A lone tryptophan sat among the helical residues that formed the binding site on the target, a bacterial type I restriction modification DNA specificity domain-containing protein.

Target sequence: MWTKFEDVFEITMGQSPSGTDINHTDGLEFHQGKLFFGSLTLRHSQIFTDKPTKIAPANSLIMCVRAPVGDVNIIDREICIGRGLCALNPLGGISTNFMFFWVNYFKDIFEAQATGSTFTAISGEIIRNQSIPLPPLKEQQRILNHIQQIYGMLDGIVGEL

Starting minibinder, 81 residues: MSKLEKKVLKRALKNAFFGLLALVADGKASDEVLEGAYNFYKEVYEAVMNGDLEKADEIAKKEDPELYKRVKEKVEAEERQ

This is the structural model for those sequences.
């Protein structure tokens, strides 16, 4: 029922490359923060590094660890992540798409735990120790199709209004 | 619909979705609950895509009048500040 993030994710805290190692032509795609977040999947940054520091595997969630803390997107490719982000790579056969909705639901909890003057940052220790209610895998599979369809309709409604 | 009314409708629909996720988290998302939620969003979606925003608003109000009222009050208070 309740589990810790460190037990269900491989967690990588971001670290920005040197500014001289960042370019717009070649290397591993680099993301510092949420600039290229879409409604579900991360858009291409057109920003690269030839000396990647911290690498998020494909099929990870990418989560903001600076304001706005807890915003998430999914990646379908390996990227380098800067210090405004962390990667949450699901373990144990857990669906990344399912965890997108779950982490997004608990976003307000992460914002409340951000250190400093309310909205600065959340530490790796807080993220690793964060508890999350998680239904069993069979329930996750049953629920996911409905939730994805509903989210798609909601996203379409919001975009049209 | 006015800009304010559209904002209320968007907020109410987002809050209803998080309410659904809360039911899932509590283990209360039966097939009946999921199908009901799907049908609700489908009706709103179809109304919006047909340009009948007043119908979409009425569907949302009817589904959870207390939620809609609280959201409206919050949005109106925010617009004054």
């Amino acid at each position: 029922m309740w589990t810790k993030f460190e037990d269900v994710f491989e967690i990588t805290m971001g670290q920005s490359p040197s500014g001289t190692d960042i370019n717009h032509t070649d290397g591993l795609e680099f993301h510092q923060g949420k600039l290229f977040f879409g409604s579900l999947t991360l858009r291409h940054s057109q920003i690269f590094t030839d000396k990647p520091t911290k690498i998020a595997p494909a099929n990870s969630l990418i989560m903001c660890v600076r304001a706005p803390v807890g915003d998430v997107n999914i990646i379908d490719r390996e990227i380098c992540i800067g210090r405004g982000l962390c990667a949450l790579n699901p373990l144990g056969g857990i669906s990344t798409n399912f965890m997108f909705f779950w982490v997004n639901y608990f976003k307000d909890i992460f914002e409340a735990q951000a250190t400093g003057s309310t909205f600065t940052a959340i530490s790796g220790e807080i993220i690793r120790n964060q508890s999350i209610p998680l239904p069993p895998l069979k329930e996750q599979q049953r629920i996911l199709n409905h939730i994805q369809q509903i989210y798609g309709m909601l996203d379409g409604i919001v975009g049209e209004l | 619909m006015s800009k304010l009314e559209k904002k209320v409708l968007k907020r109410a629909l987002k809050n209803a979705f998080f309410g659904l996720l809360a039911l899932v988290a509590d283990g209360k998302a039966s097939d009946e609950v999921l199908e009901g939620a799907y049908n609700f969003y489908k009706e709103v979606y179809e109304a919006v895509m047909n340009g009948d925003l007043e119908k979409a608003d009425e569907i949302a109000k009817k589904e959870d009048p207390e939620l809609y009222k609280r959201v409206k009050e919050k949005v109106e208070a925010e617009e004054r500040q």

That tryptophan, W102, lay near Y105, while another target helix presented a largely hydrophobic face from R142 towards the terminal L161. The binder covered this surface mainly with its first two helices. Structures and binding outcomes alike were computed, not measured. Each mutant carried one replacement and was compared with the current lead, initially the starting design.

## Mutant F18K

In helix 1, binder F18 rested against target Y105. Its replacement with lysine was predicted to strengthen binding, and the mutant became the current lead. K18 only grazed target Y105 and D108, but a positive charge near the aspartate may have suited this spot better than a hydrophobic ring.

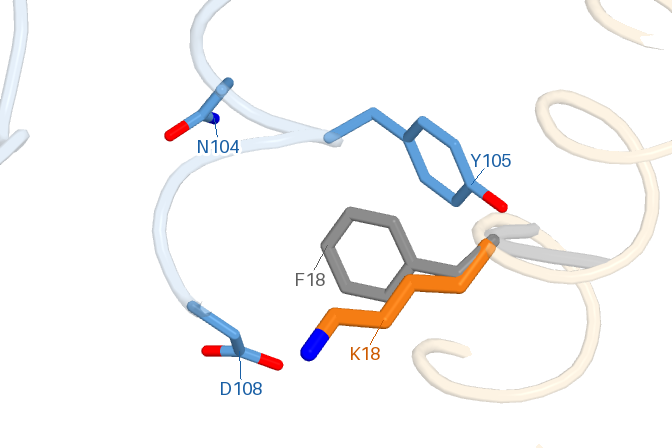
F18K, with the old side chain in gray, the new in orange and target N104, Y105 and D108 in blue. Only one of the repeated predictions is pictured each time, with dashes for its possible hydrogen bonds; only those that persist from model to model count as bonds in the text.

## Mutant L21R

Arginine replaced binder L21, which lay in helix 1 against target Y105 and I147. Predicted affinity decreased sharply, and leucine was retained. The mutant could not be placed reliably on the target, so its contacts were unknown. Burying a charge among hydrophobic side chains was probably costly.

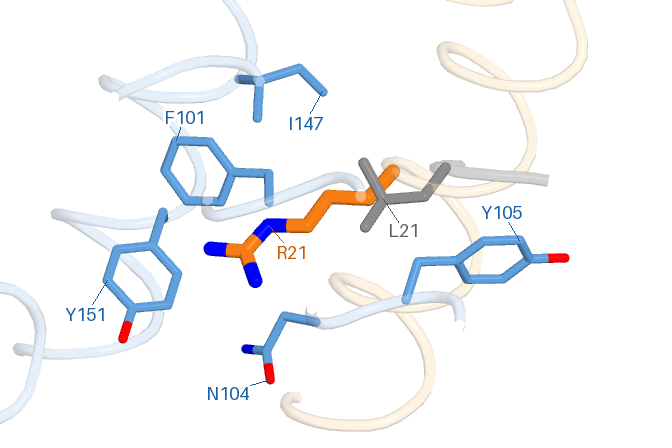
L21R superimposed on the earlier design's pose, near target F101, Y105 and I147.

## Mutant S30T

Binder S30, a loop residue in marginal contact with target R142, became threonine. The modelled interface was essentially unchanged, and the current lead stood. T30 remained just as peripheral, its extra methyl group apparently finding nothing to engage.

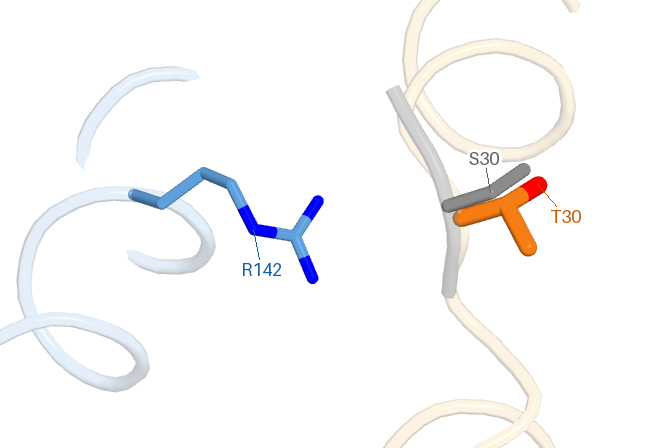
S30T beside target R142.

## Mutant Y38L

In helix 2, binder Y38 covered target Q149, I150 and M153. Leucine was predicted to be tolerated but was not adopted. L38 exchanged M153 for target H146, which also gained a hydrogen bond from binder E35, so gains may have offset the loss.

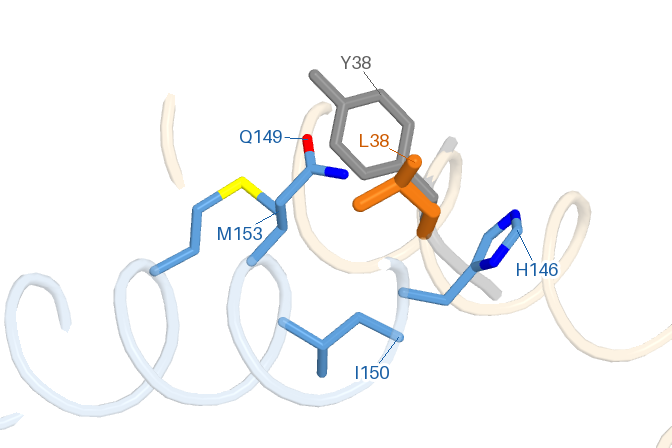
Y38L with target H146, Q149, I150 and M153.

## Mutant A29W

Binder A29, in the loop, made a backbone hydrogen bond to target R142. With tryptophan here the modelled interface deteriorated, so alanine stayed. W29 kept the bond and reached target P135, P136 and I143. These added contacts did not explain the decline, although the bulky ring may have strained the loop.

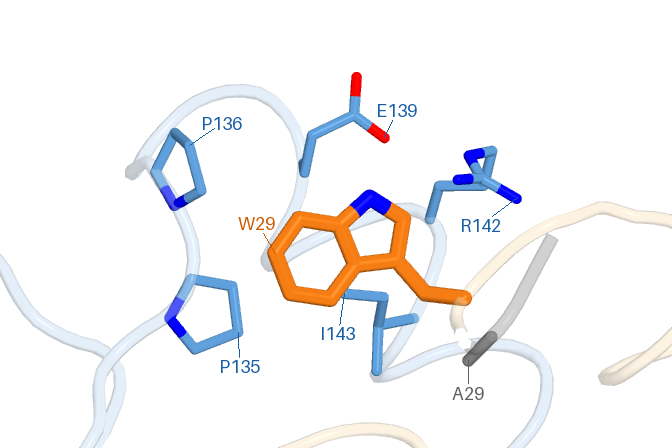
A29W near target P135, P136, R142 and I143.

## Mutant L13M

Methionine replaced binder L13, a helix 1 neighbour of target I157. Predicted affinity held steady, and the replacement was set aside. M13 still met I157, and binder Y41 gained contact with target M153. Either hydrophobic side chain seemed adequate.

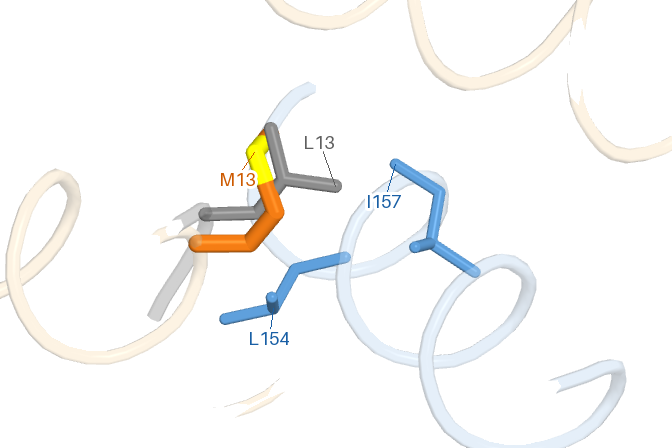
L13M alongside target L154 and I157.

## Mutant E35K

Binder E35, in helix 2, only brushed target H146. Reversing its charge with lysine was predicted to be neutral, leaving the current lead in place. K35 made equally faint contact, suggesting that charge mattered little here.

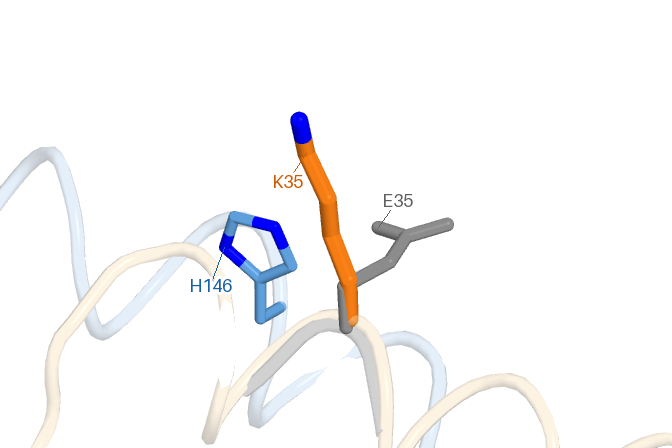
E35K next to target H146.

## Mutant K6R

Early in helix 1, binder K6 scarcely reached target L161. Arginine was predicted neither to strengthen nor to weaken binding and was not kept. R6 settled against L161, and binder V48 met target I157, but these contacts near the site's end apparently added little.

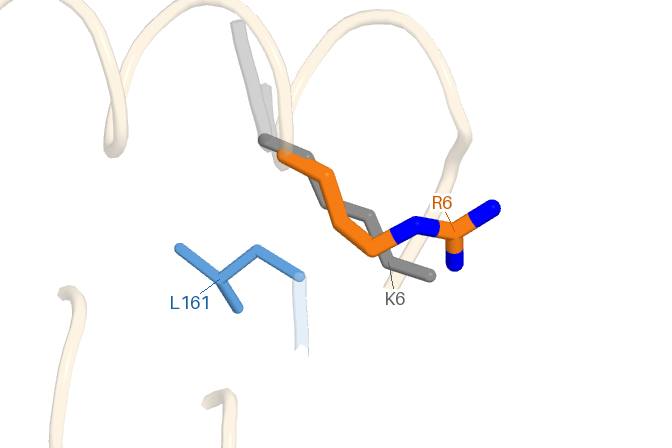
K6R near target L161.

## Mutant L21M

Binder L21, still against target Y105 and I147, was changed to methionine. Predicted affinity increased, and M21 joined K18 in the current lead. It kept both partners and added target F101 and W102, although binder A22 eased away from Y105. Flexible like arginine but uncharged, methionine probably fitted this aromatic cluster without the cost of burying a charge.

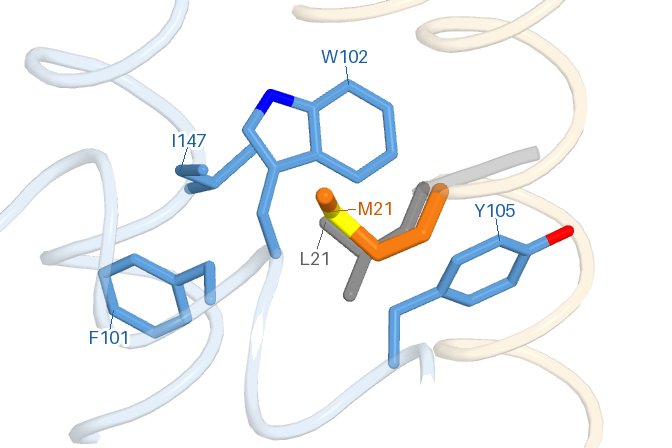
L21M among target F101, W102, Y105 and I147.

## Mutant M49F

Late in helix 2, binder M49 lay over target G156 and E160. Phenylalanine left predicted binding much the same and was not carried forward. F49 touched the same residues, so the ring seemingly offered nothing extra.

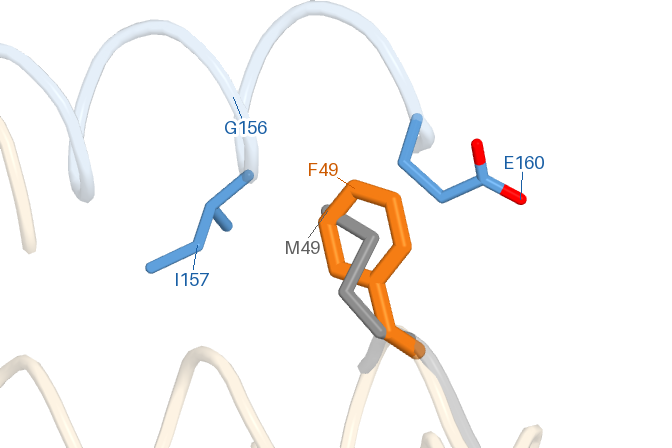
M49F with target G156, I157 and E160.

## Mutant Y45S

Serine replaced binder Y45, which spanned target M153, G156 and I157 from helix 2. The truncation was predicted to be tolerated, though the current lead kept tyrosine. S45 touched only I157, which binder L13 no longer met, while binder K10 gained a hydrogen bond to the backbone of target L161. The ring appeared dispensable, perhaps helped by that compensation.

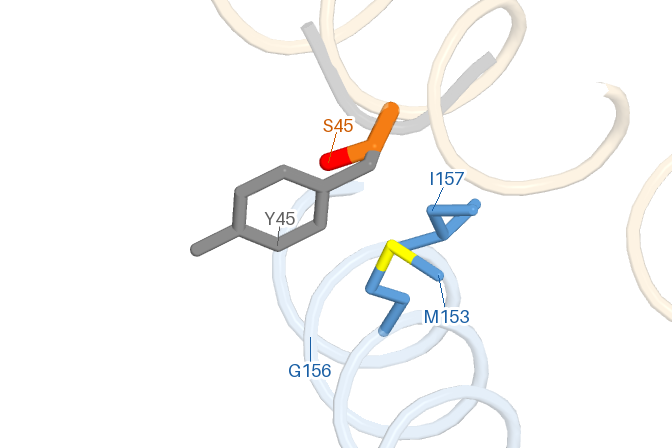
Y45S facing target M153, G156 and I157.

## Mutant A22D

Binder A22, in helix 1, now made only glancing contact with target Y105. Aspartate was predicted to be advantageous and entered the current lead. D22 pressed against Y105 and formed a hydrogen bond with it. The gain plausibly arose because a carboxylate is a good acceptor for a tyrosine hydroxyl.

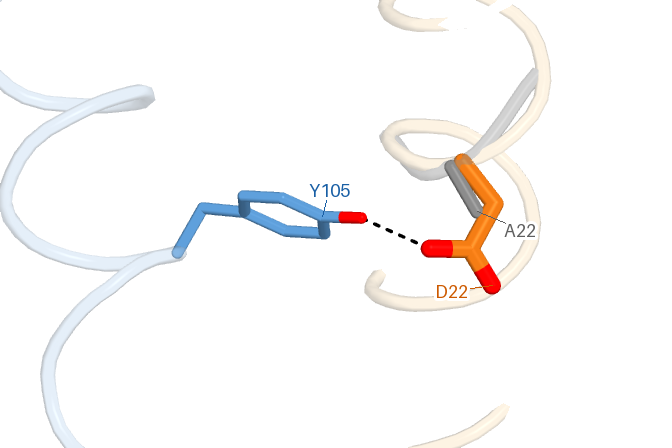
A22D beside target Y105.

## Mutant F17V

From helix 1, binder F17 nestled among target F101, I147, I150, Y151 and L154. Valine was predicted to weaken binding greatly and was rejected. V17 retained only Y151 and L154, so the short side chain probably left a cavity in the hydrophobic centre of the interface.

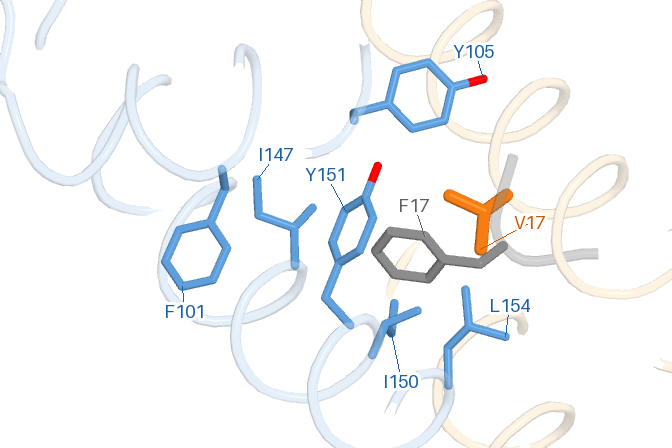
F17V amid target F101, I147, I150, Y151 and L154.

## Mutant Y41V

From helix 2, binder Y41 contacted target I150, M153 and L154. With valine, predicted affinity hardly moved, and the current lead stood. V41 preserved those contacts, which may explain the tolerance. Elsewhere, binder L13 gained target L154 and binder K14 lost target V158.

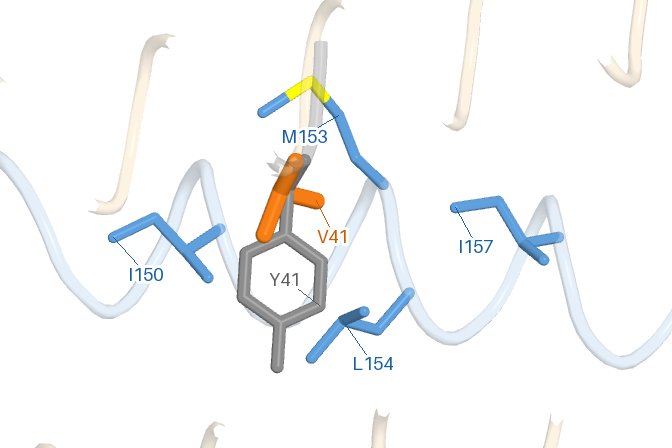
Y41V against target I150, M153 and L154.

## Mutant L20A

Alanine replaced binder L20, a helix 1 residue at the fringe of target I147 and I150. The modelled interface neither improved nor deteriorated, and leucine stayed. A20 had no stable target contact, consistent with a minor role for this position. Binder A25 shifted from target W102 to Y105, while binder K18 and L34 lost their packing with target Y105 and I143, respectively.

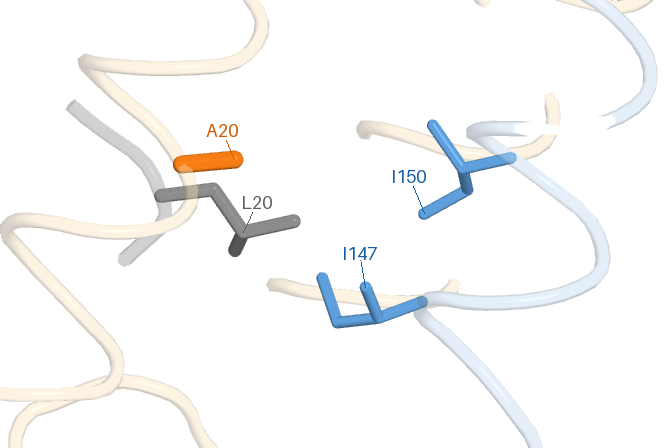
L20A near target I147 and I150.

## Mutant A25T

Binder A25, in helix 1, sat against target W102. Threonine was predicted to be tolerated but was not retained. T25 added packing with target Y105 and F106 and a hydrogen bond to Y105, gains possibly cancelled as binder L34 parted from target I143.

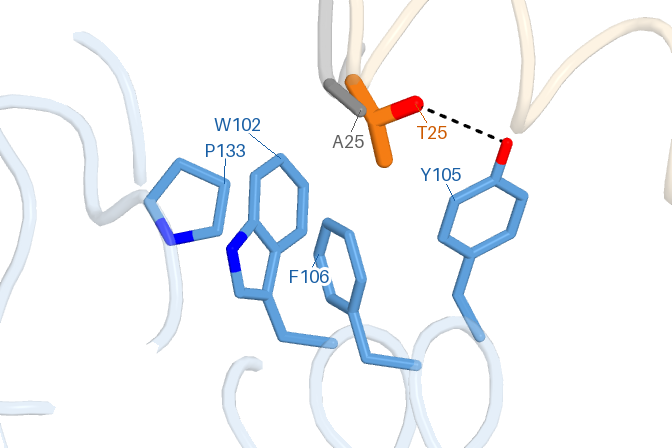
A25T with target W102, Y105, F106 and P133.

## The resulting design

The best design combined F18K, L21M and A22D, and its predicted binding was far stronger than that of the start, with a confidently modelled interface.

Final sequence: MSKLEKKVLKRALKNAFKGLMDLVADGKASDEVLEGAYNFYKEVYEAVMNGDLEKADEIAKKEDPELYKRVKEKVEAEERQ

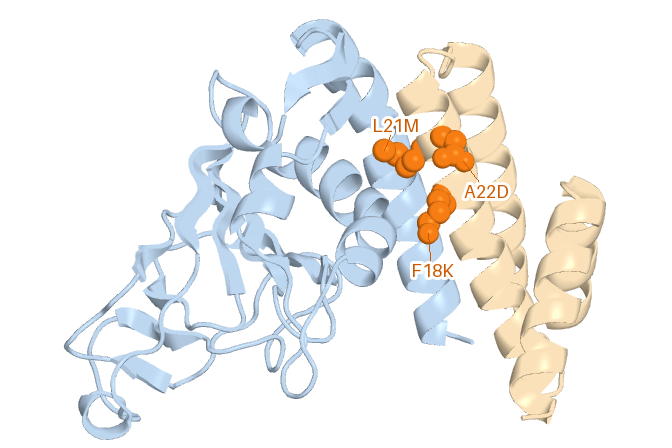
The final complex, with the target in pale blue, the binder in pale orange and side chains differing from the start as orange spheres.

The predictions favored a hydrophobic centre on binder helix 1: a large aromatic side chain at position 17, against target F101, I147, I150, Y151 and L154, and a flexible, uncharged one at 21, against F101, W102 and Y105. Beside this centre they favored polar partners. In the final model, binder K18 formed a salt bridge with target D108, and binder D22 hydrogen-bonded to target Y105.

Binder helix 2 supplied broad but more forgiving coverage, with positions 38, 41 and 45 each accepting a smaller residue when changed singly. Extra contacts alone did not ensure higher predicted affinity. The replacements to avoid, on these predictions, were a small side chain at binder position 17, a positive charge at 21 and a bulky ring at loop position 29.